Stepwise edits to a nanobody directed at a Streptomyces sigma-70-like protein

The target is a sigma-70-like protein from Streptomyces, possibly a single domain of it: MGGIEVLEVLIPADLAAFCSRRCPLYARYSSLRTSNWAAGTEIAAAALGDLALLWQEALESPSPAALSWHLLSRRVARSVRGQAADRLHKSLSARQADVVLLRYRLGLTARDAADIMGIATADVLVASRAALRSLP

The starting nanobody, numbered sequentially and not by an antibody scheme, is: QVQLVESGGGLVQAEGSLRLSCLVSGDISDFFYLGWYRQAPGKQREFVARISSSGSTNYADSVRGRFTISKDNSKKTLYLQMGSLQPEDTAVYYCRLLQDGVYWGQGTQVTVSS

Modelled complex:
Amino acid sequence: MGGIEVLEVLIPADLAAFCSRRCPLYARYSSLRTSNWAAGTEIAAAALGDLALLWQEALESPSPAALSWHLLSRRVARSVRGQAADRLHKSLSARQADVVLLRYRLGLTARDAADIMGIATADVLVASRAALRSLP
Amino acid sequence: QVQLVESGGGLVQAEGSLRLSCLVSGDISDFFYLGWYRQAPGKQREFVARISSSGSTNYADSVRGRFTISKDNSKKTLYLQMGSLQPEDTAVYYCRLLQDGVYWGQGTQVTVSS
């Protein structure tokens, strides 16, 4: 695993901690969205690589979590384009669909989902209620 | 193939106003931030203002209250309304997109005479 060790030496400690906390969840979310563990794991790693290249931008932003979530969400959405129906993301807004997945498929609390997405907990609760009204 | 093209710069007297435009081409439906930066001669490029896809805005302290950032999604155009201009606002103003990376326009010169 020499490539992983070299990467850790080159990464600032705060970035490494940020990625370490998020990588397992990103892999689970991406695997769920793509229905493919290998693809999901690769997408999660690629998104955190994007964040590494943009870490200075993230630190200067109001929310590194929001930028990080954006980078992941963009890669996942592009990966599933044209694939079998992602019914949740086809019938709900992206925010609503992601809140449903994080809270109810992946078991996160509203607060933990908010922390991951880089949005207010109130926005997660609003999105949850809106999504539940739209689902049968 | 995202491209950003600024316009609207020019020479203006102190206390005057200008509106900068940035025409964005390419697919930016999922952008994170659009914004304006500026670079005065001999200085580093500095943040001026940004707007998120949801419409949330942020401003540098030096321009808060004098500048207003906005976007028109149908025209794919970002704006910066600059009021109460002072000579220290003289700079090249750059449009910037943060999406899957950072994209810059070529800049437009703003010169504020005393």
């Amino acid at each position: 695993m020499g490539g992983i060790e070299v990467l850790e030496v080159l990464i600032p400690a705060d970035l490494a901690a940020f990625c370490s906390r998020r990588c397992p969840l990103y892999a689970r979310y991406s695997s769920l969205r793509t229905s493919n563990w290998a693809a999901g794991t690769e997408i999660a790693a690629a998104a955190l690589g994007d964040l590494a290249l943009l870490w200075q931008e993230a630190l200067e932003s109001p929310s590194p979590a929001a930028l990080s979530w954006h980078l992941l969400s963009r890669r996942v959405a592009r990966s599933v384009r044209g694939q079998a129906a992602d019914r949740l993301h086809k019938s709900l807004s992206a925010r609503q669909a992601d809140v449903v997945l994080l809270r109810y498929r992946l078991g996160l609390t509203a607060r933990d989902a908010a922390d991951i997405m880089g949005i207010a907990t109130a926005d997660v609760l609003v999105a949850s209620r809106a999504a539940l009204r739209s689902l049968p | 193939q995202v491209q950003l093209v600024e316009s609207g710069g020019g020479l203006v007297q102190a206390e005057g106003s200008l509106r900068l435009s940035c025409l964005v081409s390419g697919d930016i439906s999922d952008f994170f931030y659009l914004g304006w930066y500026r670079q005065a001669p001999g200085k580093q490029r500095e943040f001026v203002a940004r707007i998120s896809s949801s419409g949330s805005t942020n401003y540098a302290d030096s321009v808060r209250g004098r500048f207003t950032i906005s976007k028109d999604n149908s025209k794919k155009t970002l704006y910066l309304q600059m009021g109460s201009l002072q000579p220290e606002d003289t700079a090249v103003y750059y449009c910037r997109l943060l999406q899957d990376g950072v994209y810059w326009g070529q800049g437009t010169q703003v010169t504020v005479s005393s």

All structures and binding changes described here are computed predictions, not laboratory measurements.

The first step makes the edit F31->Y in the binder's CDR1, where F31 grazes target H70. Once it is made, the predicted interaction stays about as strong as in the parent sequence, meaning the best design so far. Y31 also just brushes H70, so the added hydroxyl appears to contribute little. The edit is not kept.

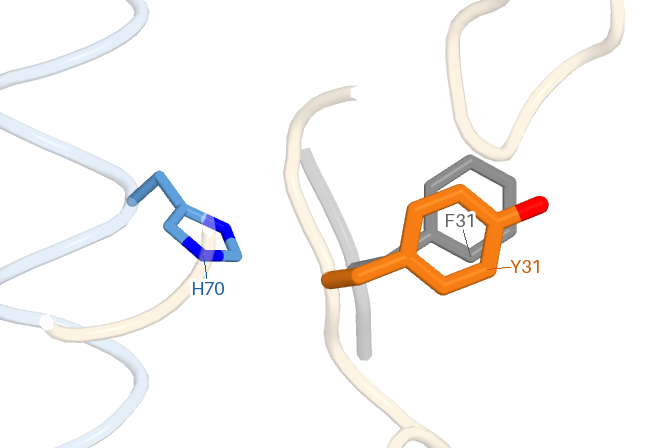
Binder edit F31->Y beside target H70, with the old side chain in gray, the new one in orange and target residues in blue. Dashes in these pictures mark polar contacts in a single prediction; the description keeps to bonds found in a majority of the models.

Step 2 is D30->V in CDR1. D30 lies against target R74, forms a salt bridge with it and makes a backbone hydrogen bond to target H70. The predicted consequence is that binding worsens, and the edit is dropped. The variant cannot be placed reliably on the target, but a likely cost is the charge pairing, which valine cannot supply.

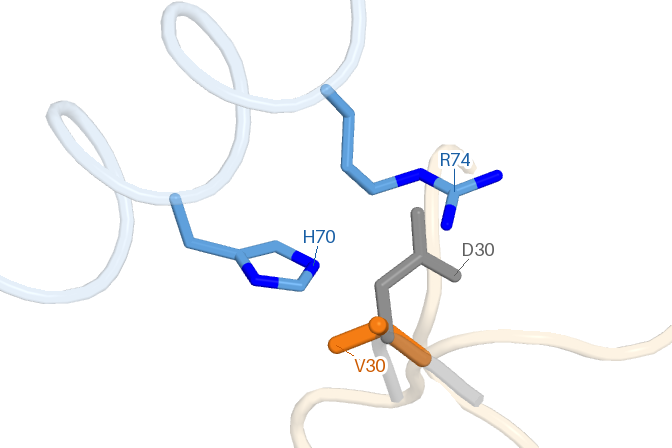
Binder edit D30->V with target H70 and R74.

Step 3, G101->Y, replaces a CDR3 glycine that has only marginal contact with target L54. The computed outcome is an essentially unchanged complex stability, and the parent sequence stands. Y101 finds no consistent partner, and the backbone hydrogen bond from binder D30 to target H70 disappears, apparently at little net cost.

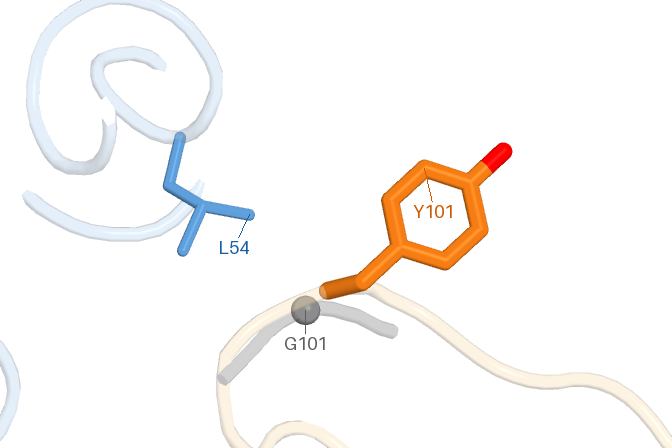
Binder edit G101->Y with target L54.

In step 4, L98->V shortens a CDR3 side chain that rests on the helical target residues L54 and L67. The predicted effect on binding is negative, so L98 stays. No dependable binding mode emerges. Valine remains hydrophobic, but it probably lacks the reach to cover both target leucines.

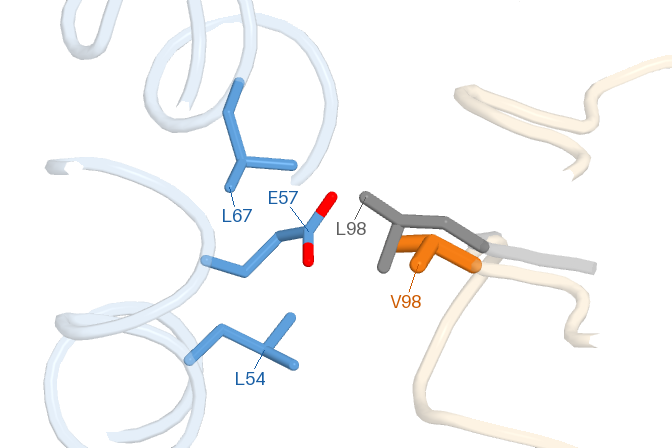
Binder edit L98->V with target L54, E57 and L67.

Step 5 is F32->L in CDR1, where the phenyl ring sits against A66, L67 and H70 on a target helix. Modelled binding under this edit is impaired, and F32 is retained. The variant's placement is uncertain, but a broad, flat ring plausibly covers these three residues better than a smaller, branched side chain.

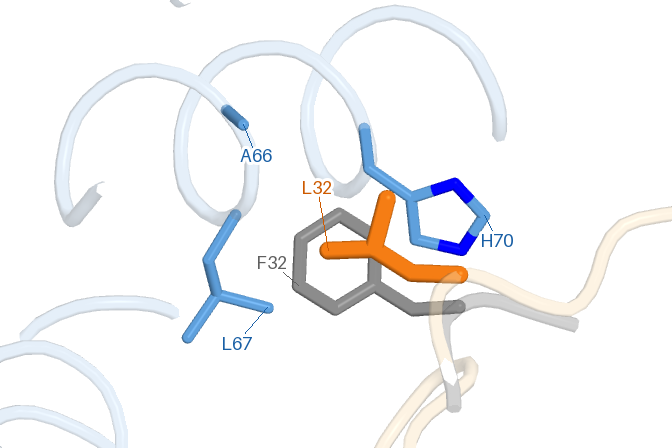
Binder edit F32->L with target A66, L67 and H70.

Step 6, V102->Y, enlarges a CDR3 residue that leans on target E57. Predicted binding goes down sharply, and the edit is discarded. With no reliable complex to inspect, one possible explanation is that the space beside E57 cannot hold an aromatic ring.

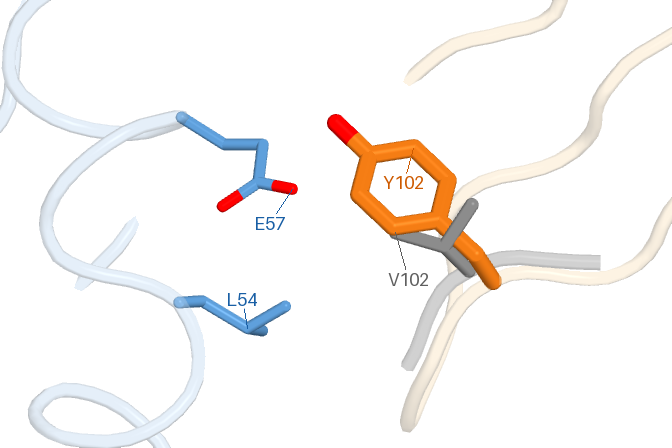
Binder edit V102->Y with target L54 and E57.

Step 7 makes the edit N58->W in CDR2, where N58 lightly brushes P62 in a target loop. Once it is made, the modelled interaction is roughly preserved, and the parent sequence is unchanged. W58 likewise only skims P62, while binder Y33 loses its packing against that proline. The large ring seems to add no useful contact surface.

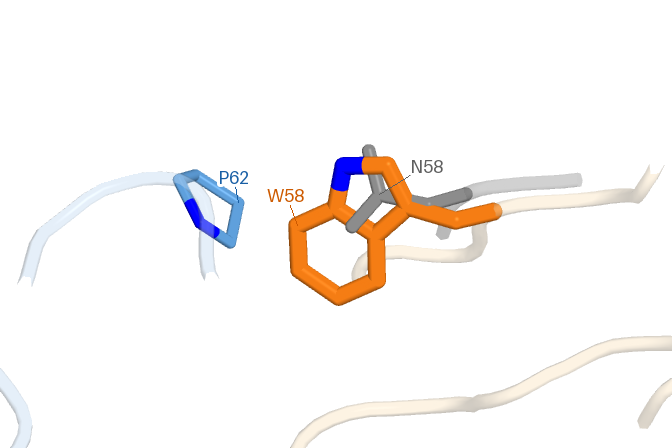
Binder edit N58->W with target P62.

Step 8, L98->Y, returns to the binder leucine that contacts target L54 and L67. Here predicted binding worsens greatly, and the leucine is kept. The variant has no trustworthy pose. Tyrosine may be too bulky, or too polar at its tip, for this site; with the valine result, this suggests that fit matters as well as hydrophobicity.

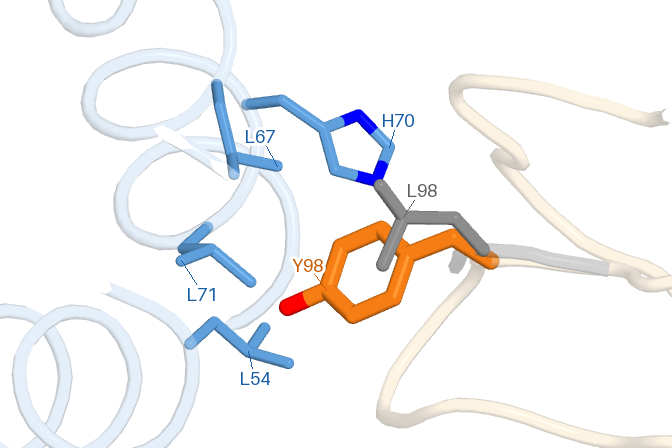
Binder edit L98->Y, overlaid on the parent sequence's pose, with target L54, L67, H70 and L71.

Step 9 is G101->R, at the CDR3 glycine on the fringe of target L54. The edit is predicted to stabilize the complex and becomes part of the parent sequence. R101 makes no persistent contact with the target, so the contacts do not explain the gain. Since tyrosine was neutral here, added bulk alone is an unlikely cause, and an indirect effect on charge or loop shape is possible.

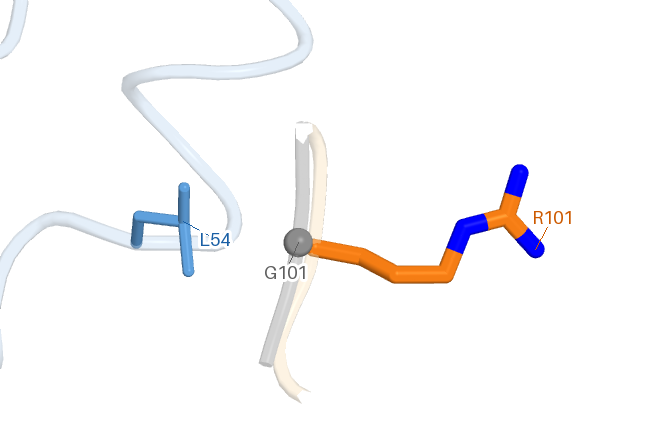
Binder edit G101->R with target L54.

Step 10, N58->D, puts a negative charge on a CDR2 residue that now has no regular contact with the target. The computed effect on binding is positive, and D58 joins R101 in the parent sequence. D58 also stays clear of the target, which leaves this gain without a direct structural explanation.

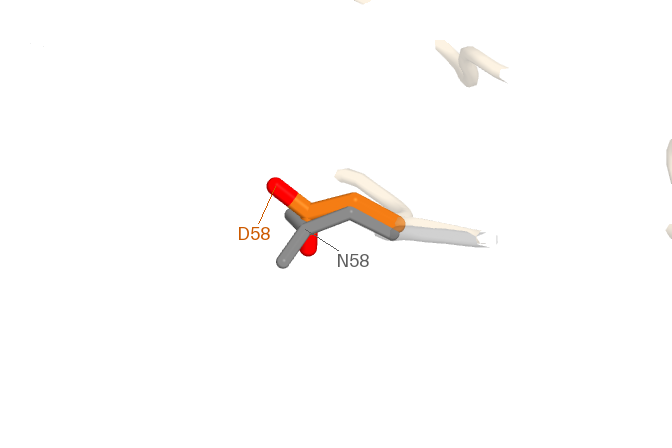
Binder edit N58->D, with no target residue close enough to be drawn.

Step 11 is V102->A in CDR3. In the current parent sequence, V102 only grazes target L54. Predicted binding under the edit is severely impaired, and it is not adopted. A102 has no stable target contact. Losing so light a touch hardly accounts for so large a change, so the valine may also help hold CDR3 in shape.

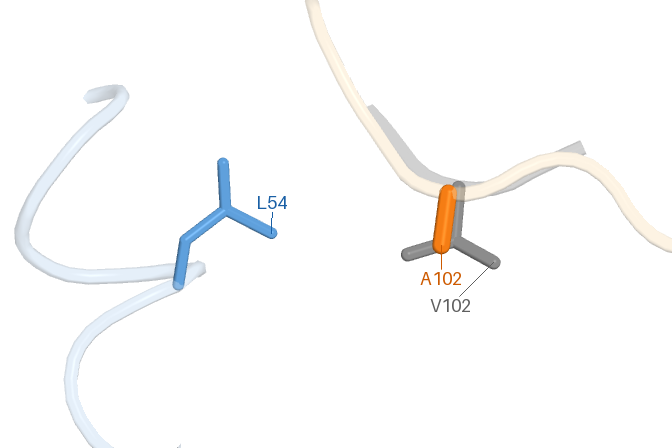
Binder edit V102->A with target L54.

In step 12, Y33->P replaces a CDR1 tyrosine that now makes glancing contacts with target E57, S61 and P62. Modelled binding goes down steeply, and the edit is rejected. The complex cannot be modelled with confidence. Proline restricts the backbone and removes its amide hydrogen, which could distort the segment carrying the neighboring F32.

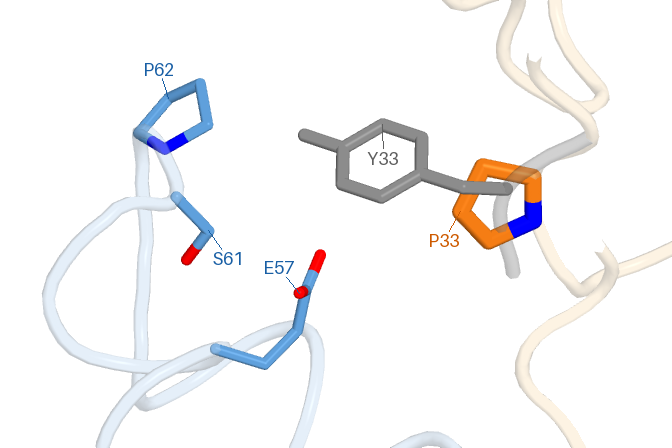
Binder edit Y33->P, overlaid on the parent sequence's pose, with target E57, S61 and P62.

Step 13 is L98->E. At this stage, binder L98 nestles against target L54, E57 and L67. Once the edit is made, the predicted interaction is badly undermined, so L98 again remains. No credible pose results. A carboxylate would be expected to suit neither the two leucines nor the like charge of E57.

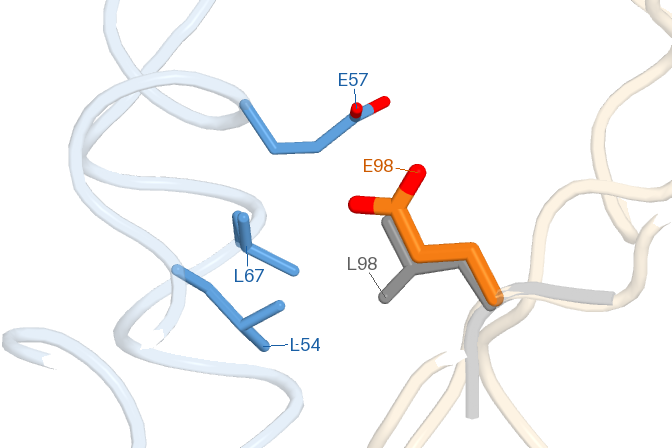
Binder edit L98->E, overlaid on the parent sequence's pose, with target L54, E57 and L67.

Step 14, D30->L, revisits the CDR1 aspartate, which still lies along target R74 and forms a salt bridge with it. Binding is predicted to worsen, and D30 is retained. L30 keeps the packing on R74 and makes a backbone hydrogen bond to target H70, but the salt bridge is gone, as is a hydrogen bond from binder Q99 to R74. Together with the valine result, this suggests that nonpolar contact cannot replace the charge.

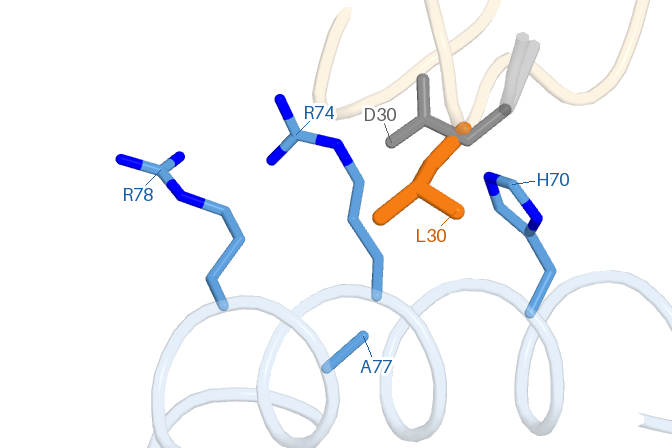
Binder edit D30->L with target H70, R74, A77 and R78.

Step 15 is Y33->M, at the CDR1 tyrosine loosely touching target E57, S61 and P62. The predicted outcome is a more stable complex, and M33 enters the parent sequence. It packs against P62. Elsewhere, binder R50 gains a hydrogen bond to the backbone of target E60, and binder V102 settles on target E57 as L98 leaves it. A flexible, nonpolar side chain probably fits the target loop better, without the backbone constraint of proline.

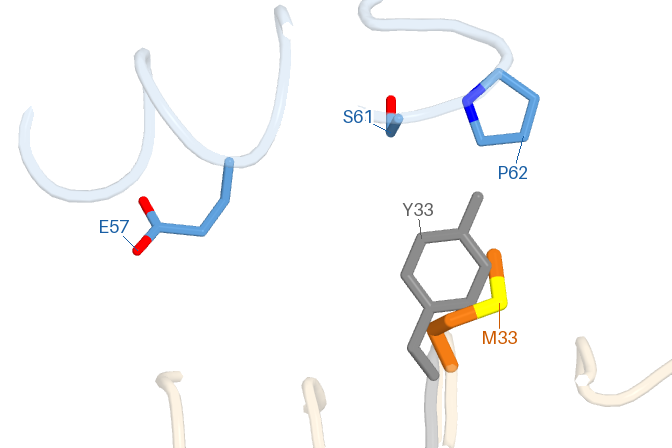
Binder edit Y33->M with target E57, S61 and P62.

Step 16 repeats V102->A in the new parent sequence, where V102 rests on target E57. The modelled effect on binding is negative, though less severe than before, and valine stays. A102 just brushes target L54 and E57, while binder L98 regains its contact with E57, which may partly compensate. Alanine appears too small here, much as tyrosine appears too large.

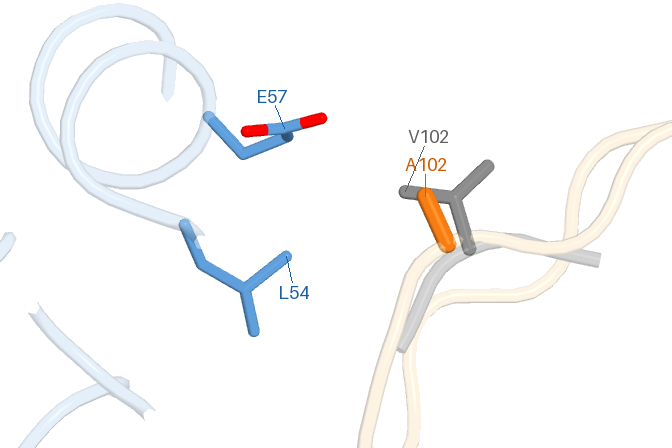
Binder edit V102->A with target L54 and E57.

Step 17, D100->Y, changes a CDR3 aspartate that both contacts target R74 and forms a salt bridge with it. Predicted binding under this edit is strongly impaired, and it is not carried forward. Y100 still lies against R74, but the salt bridge is lost. Although aromatic rings can interact well with arginine, that seems a poor substitute here for an opposite charge.

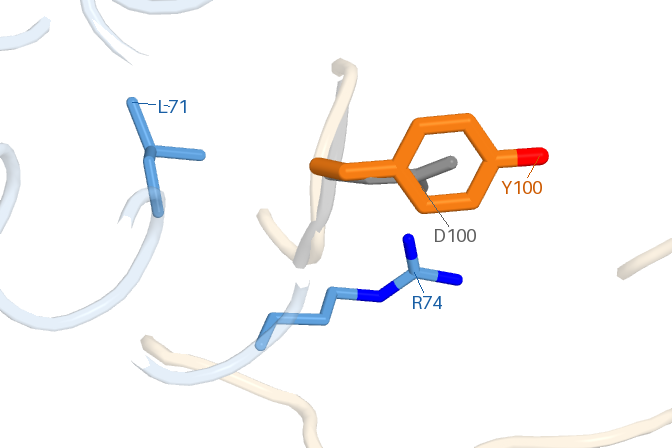
Binder edit D100->Y with target L71 and R74.

Step 18 tests D100->W at the same aspartate paired with target R74. Computed binding goes down markedly, and the parent sequence stands. W100 contacts R74 without a salt bridge, and binder Q99 no longer packs against that arginine. The missing charge is common to both aromatic variants and is the likeliest cause, although their bulk may contribute.

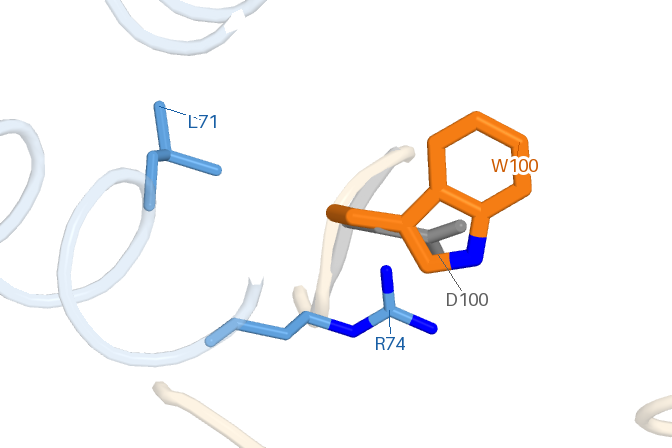
Binder edit D100->W with target L71 and R74.

The best design overall carries Y33->M, N58->D and G101->R. It is predicted to bind far better than the starting nanobody, with moderate confidence in the modelled interface. Its sequence is: QVQLVESGGGLVQAEGSLRLSCLVSGDISDFFMLGWYRQAPGKQREFVARISSSGSTDYADSVRGRFTISKDNSKKTLYLQMGSLQPEDTAVYYCRLLQDRVYWGQGTQVTVSS

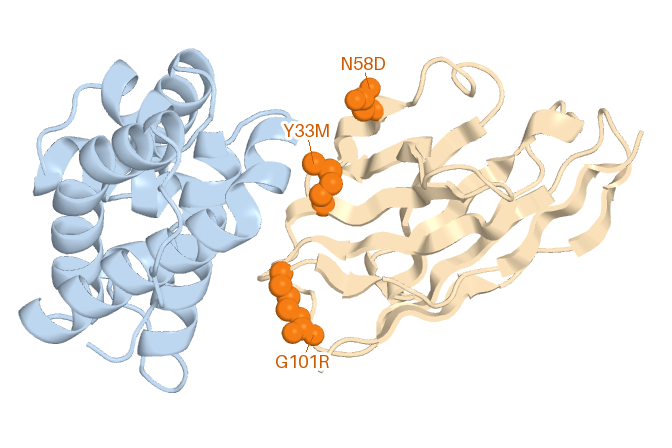
The final complex, with the target in pale blue, the binder in pale orange and the side chains that differ from the start as orange spheres.

The predictions favor a binder that combines charge pairing with closely fitted hydrophobic contacts. Target R74 is best met by aspartates at binder positions 30 and 100, with binder Q99 alongside, touching R74 and making a backbone hydrogen bond to target H70. Binder position 32 favors phenylalanine over target A66, L67 and H70, position 98 favors leucine on target L54 and L67, and position 102 favors valine beside target E57. Methionine at binder position 33 suits target P62 and is accompanied by a hydrogen bond from binder R50 to the backbone of target E60. Binder D58 and R101 are also favored, although neither makes steady contact with the target.

The predictions argue against replacing the aspartates at 30 and 100 with hydrophobic or aromatic residues, shrinking or enlarging L98 or V102, placing an acid at 98, exchanging F32 for leucine, or putting proline at 33. Tyrosine at 31 or 101 and tryptophan at 58 bring no clear predicted benefit.